# Side-chain edits in a minibinder against a small zinc finger protein

The target was the small CPxCG-related zinc finger protein from Halobacteria.

Target sequence: MSCPDCGGEEAVFSVPEPLEEYTPEAALTLALCSNCLRVRPSENPPTEGISGPLAGAIPDGEGGAAVVVLVSLLDSLALNRSAIVDCLEYAERKGVDVQLTLNRLQQEATDPHFDVARRQEQLDSFL

Starting binder sequence: STYLVTYTAEIDYVLNGKKKTLILNEQAFIPKERNGQIVEFEKKNNDGETLKVFALFLLDGKTATVIIDFYDINHPKDKYEADAIGIVEEQ

Modelled complex:
Amino acid sequence: MSCPDCGGEEAVFSVPEPLEEYTPEAALTLALCSNCLRVRPSENPPTEGISGPLAGAIPDGEGGAAVVVLVSLLDSLALNRSAIVDCLEYAERKGVDVQLTLNRLQQEATDPHFDVARRQEQLDSFL
Amino acid sequence: STYLVTYTAEIDYVLNGKKKTLILNEQAFIPKERNGQIVEFEKKNNDGETLKVFALFLLDGKTATVIIDFYDINHPKDKYEADAIGIVEEQ
Repeated sequence: MSCPDCGGEEAVFSVPEPLEEYTPEAALTLALCSNCLRVRPSENPPTEGISGPLAGAIPDGEGGAAVVVLVSLLDSLALNRSAIVDCLEYAERKGVDVQLTLNRLQQEATDPHFDVARRQEQLDSFL
Repeated sequence: STYLVTYTAEIDYVLNGKKKTLILNEQAFIPKERNGQIVEFEKKNNDGETLKVFALFLLDGKTATVIIDFYDINHPKDKYEADAIGIVEEQ
């Protein structure tokens, strides 16, 4: 699967039901590009197990998927503030260390479309 | 009591292949212990088109980072963001 924006390899995640409203077009599945970290609705089935370029960065299960939803919201911090908080709380309830996960995504993404480290600092500032 | 945060921004963006400009000369009253306050308002761009604007205030002493998200009310899927520096004054 190839990202339409940069050609990077994508991984597909199932969106947890409580977070569906926070996704583009209320999508049930999302594709995350391993190169630029863009997220878009996907028509493809979820990638089974963690394999490929993001293996080891995103935990399996609903907590990891919640981080993918979170990444899709980081483009617009002010507009998406309440949705971001909900995704953070959901991922943490599932046992996921969100800050560590974002650090790993920053390290593994080749050319992120946004400054991951700067967004993490801004999130820490208002949370 | 509150802070008064004053900020200006000139934001160029593209909608449907056309260049647009949003100019902000704004002030907001922010409660002193509420870092991360969001103020929502509408503003017209230089072509008279109405934008929905969300300003997030990250206070840091005498200045604030103002994160400005906005979209045209007739094109809500095209979202934009910019930063401005606000000047913080006690009230």

Nothing here was measured; every structure and every effect on binding was predicted.

## Strands 5 and 6 and the target loop

With the binder edit E81N, predicted binding was stronger than for the starting design. E81 had formed a salt bridge with target R119 and a hydrogen bond to the backbone of target L77, whereas N81 hydrogen-bonded to target D75, including its backbone. A short, neutral side chain may have suited this acidic neighbor better. The mutant became the baseline.

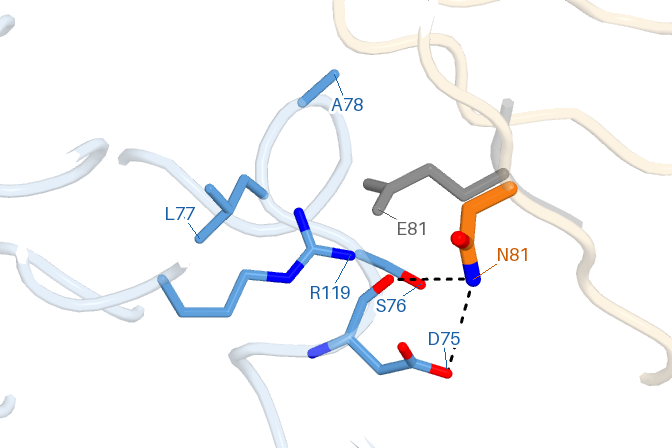
E81N near target D75, L77 and R119, with the old side chain gray, the new one orange and target residues blue. Throughout, dashed lines are the polar contacts of just the one model drawn; only those that persist from model to model count as bonds in the text.

D69E, applied to this baseline, yielded a far looser predicted binder. On strand 5, D69 had hydrogen-bonded to the backbone of target L77, A78 and L79. Glutamate kept those bonds, but binder F54 lost target A78 and binder N81 lost a bond to target D75. The extra methylene probably disturbed the surrounding fit.

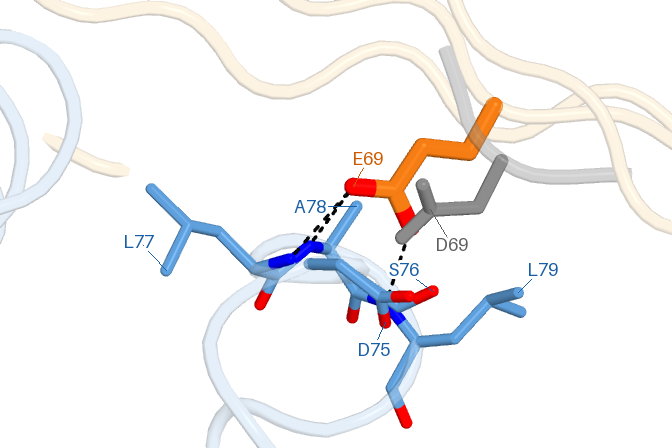
D69E beside target residues D75 to L79.

The computed verdict on D69L was much weaker binding. No reliable placement of the binder emerged, so contacts could not be compared. Leucine resembles aspartate in size, but its side chain cannot accept hydrogen bonds, which the target backbone presumably required.

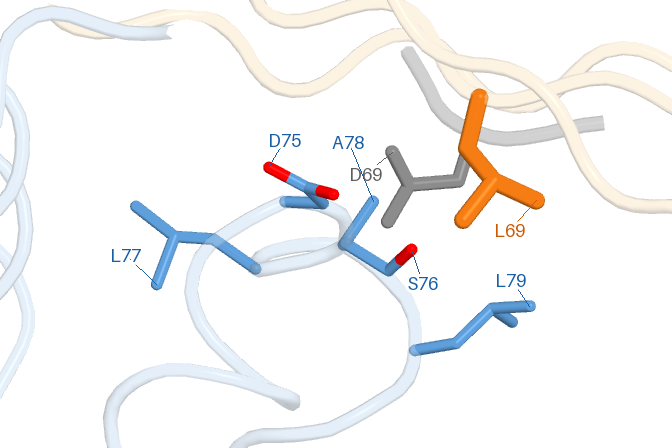
D69L with target residues D75 to L79.

## Strand 6 and the target's helical arginines

In silico, the affinity of the D83E mutant improved over the baseline. D83 had formed a salt bridge with target R118 alone; E83 paired with both R118 and R119 and hydrogen-bonded to target Q122. Here an extra methylene apparently brought the charge within reach of more partners. The edit was carried forward.

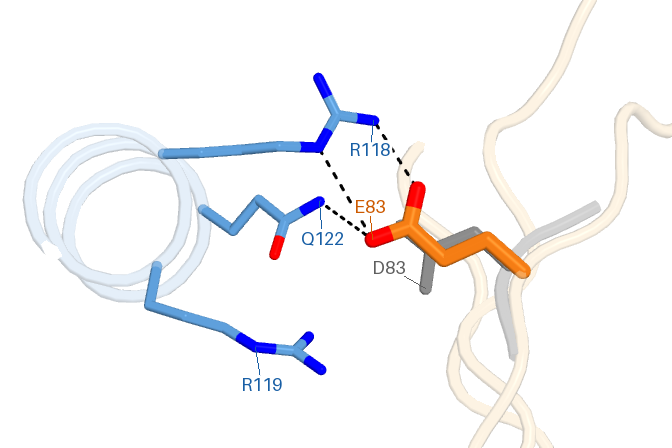
D83E with target R118, R119 and Q122.

Owing to E83Y, the modelled complex weakened sharply. Tyrosine only grazed target R118, giving up the salt bridges and the bond to target Q122, while binder L58 and N81 also lost contacts. A neutral ring seemed a poor substitute for a carboxylate facing arginines.

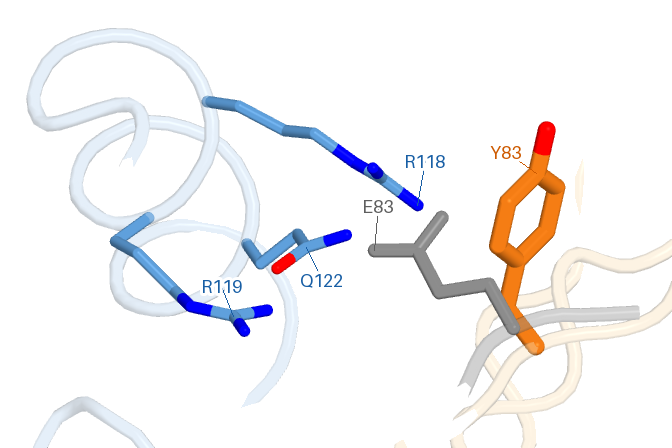
E83Y with target R118, R119 and Q122.

Predicted binding strength for E83L was far below the baseline's. Leucine rested against target Q122 but made none of glutamate's polar contacts, and binder N81 again lost a bond to target D75. Nonpolar packing evidently could not repay the loss of charge pairing.

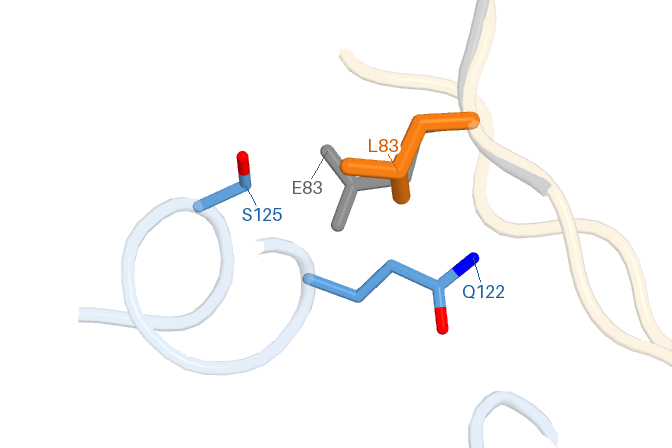
E83L near target Q122 and S125, with the old binder superimposed on the new pose.

## The binder loop beside target L79

The binder edit K79I yielded a tighter predicted complex. Both lysine and isoleucine lay against target L79, and in the mutant binder L56 regained a contact with target L77. A branched hydrocarbon probably matched the target leucine better than a flexible, charged chain did. K79I joined E81N/D83E in the baseline.

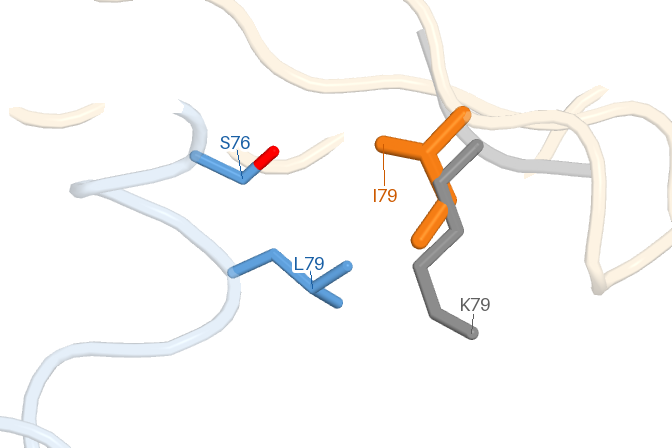
Binder edit K79I beside target S76 and L79.

## The sheet across from target Q122, F126 and A78

For L58S, the prediction was greatly worsened binding. On strand 4, L58 had packed against target Q122 and F126. Serine exchanged that packing for a hydrogen bond to target S125, and binder L56 lost target L77. The new bond was probably worth less than the buried surface it replaced, since water competes for polar groups.

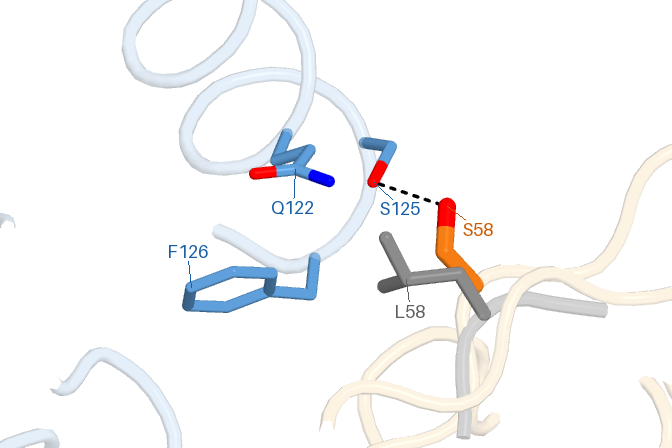
L58S with target Q122, S125 and F126.

The computed affinity of E83F declined steeply from the baseline. Phenylalanine merely brushed target R118, and binder I67 lost contact with target Q122. Together with the tyrosine and leucine mutants, this suggested that position 83 needed negative charge more than bulk.

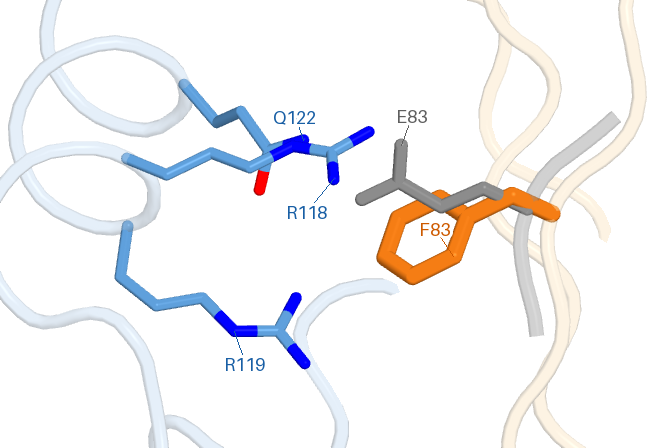
E83F with target R118, R119 and Q122.

With L56Y, the predicted complex became much weaker. L56 had touched target L77, A78 and F126. Tyrosine kept the latter two and reached target R81, but lost L77. Binder N35 also lost its bond to the target S125 backbone, and binder L58 its contact with F126, so the larger ring may have pushed neighboring surfaces apart.

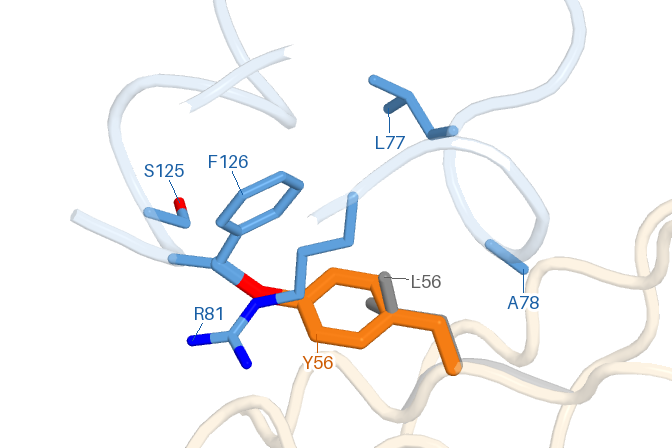
L56Y among target L77, A78, R81, S125 and F126.

Modelled binding strength for A55K was far lower than for the baseline. Alanine and lysine alike made only marginal contact with target A78, so the contacts did not explain the result. An effect on the binder's own fold was one possibility.

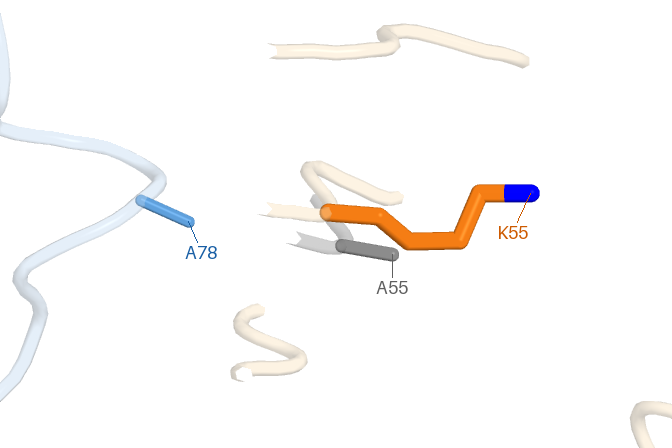
A55K near target A78.

## Contacts along the target backbone

N35I yielded a looser binder in the prediction. From a binder loop, N35 had hydrogen-bonded to the backbone of target S125, which isoleucine scarcely reached. Binder L58 gained packing against S125, but this apparently did not offset the missing bond.

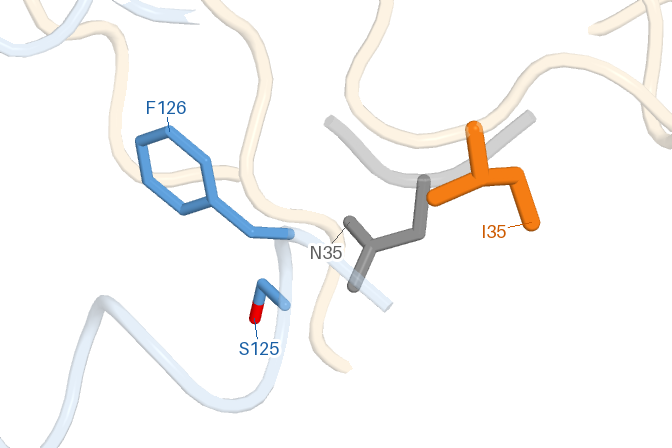
N35I beside target S125 and F126.

The modelled verdict on D69Q was a large loss of binding. Glutamine retained aspartate's packing and its bonds to the backbone of target A78 and L79, but not L77. Considered with D69E and D69L, this implied that the site favored both short length and a carboxylate.

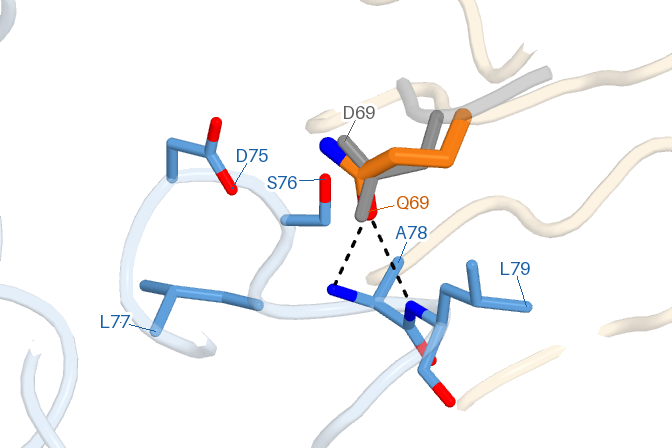
D69Q beside target residues D75 to L79.

## Strand 3, strand 6 and the N35 loop

In silico, I38V improved affinity over the baseline. I38 had contacted target A78 and R81; valine kept only R81, against which binder L56 now packed as well. Removing a methyl group may have let the neighbors settle closer. The edit was added to the baseline.

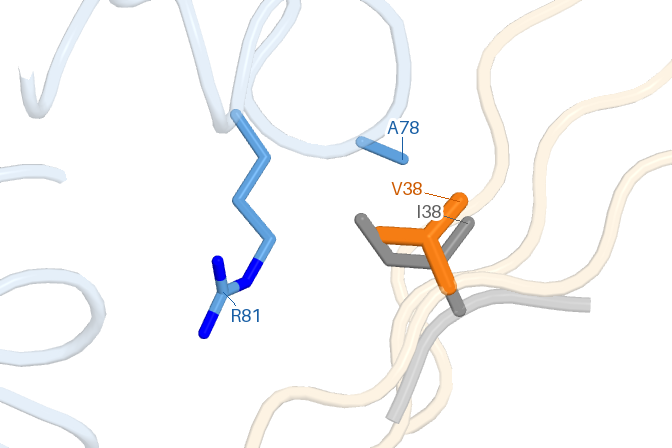
I38V with target A78 and R81.

After the binder edit N81T, the complex was predicted to stay about as strong as before. In this baseline N81 lay against target D75 and hydrogen-bonded to target S76, whereas threonine bonded to target R119. Either small, neutral polar residue seemed able to find a partner. N81 was retained.

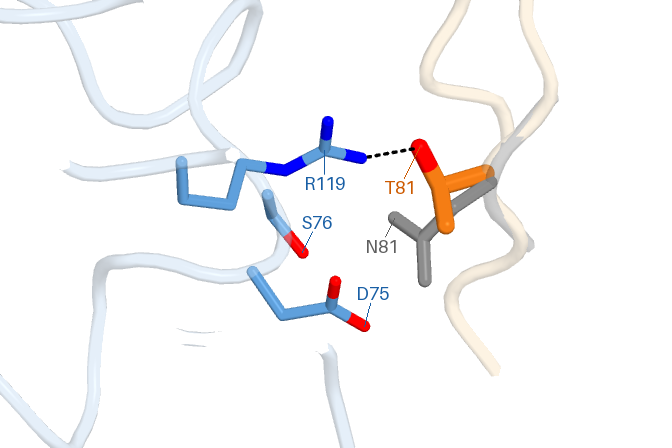
N81T with target D75, S76 and R119.

When N35I was made on the baseline containing V38, predicted binding strength again fell. The bond to the target S125 backbone disappeared, and isoleucine found no lasting contact. Although binder V38 gained target A78, binder L56 lost target R81 and binder L58 lost target F126. The same outcome in two backgrounds supported a role for the asparagine's hydrogen bond.

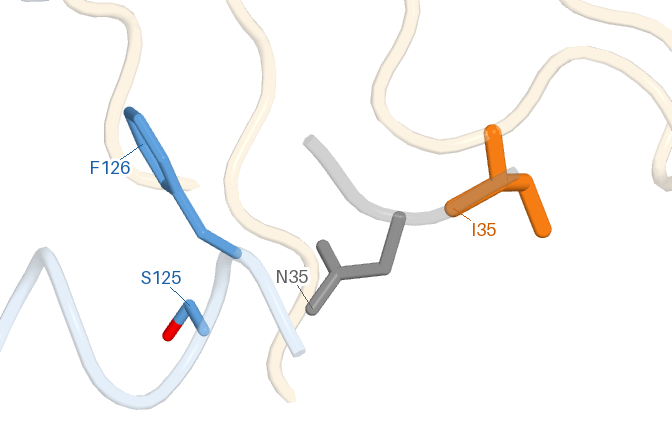
N35I with target S125 and F126.

## What the target wanted from a binder

The best design overall carried I38V/K79I/E81N/D83E. It was predicted to bind far better than the starting design, and its interface was modelled with confidence.

Final binder sequence: STYLVTYTAEIDYVLNGKKKTLILNEQAFIPKERNGQVVEFEKKNNDGETLKVFALFLLDGKTATVIIDFYDINHPKDIYNAEAIGIVEEQ

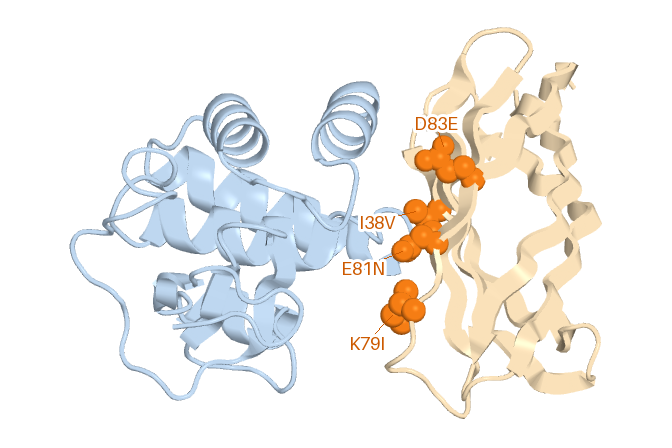
The whole final complex, with the target pale blue, the binder pale orange and side chains that differ from the start as orange spheres.

The predictions favored two binder acids of different lengths: aspartate at 69, against the backbone of target L77 to L79, and glutamate at 83, reaching target R118, R119 and Q122. Around them, they favored moderately sized aliphatic residues: binder L56 and L58 near target F126, binder V38 against target R81, and binder I79 against target L79. Binder F54 and I67 also supplied packing but were not varied. A small, neutral polar residue suited binder position 81, and asparagine was preferred to isoleucine at 35.

The predictions disfavored lengthening or neutralizing binder D69, removing the charge at 83, enlarging L56 to tyrosine, shrinking L58 to serine, and placing lysine at 55. Length appeared to matter alongside chemistry, since the same aspartate-to-glutamate edit raised predicted affinity at position 83 and greatly lowered it at 69.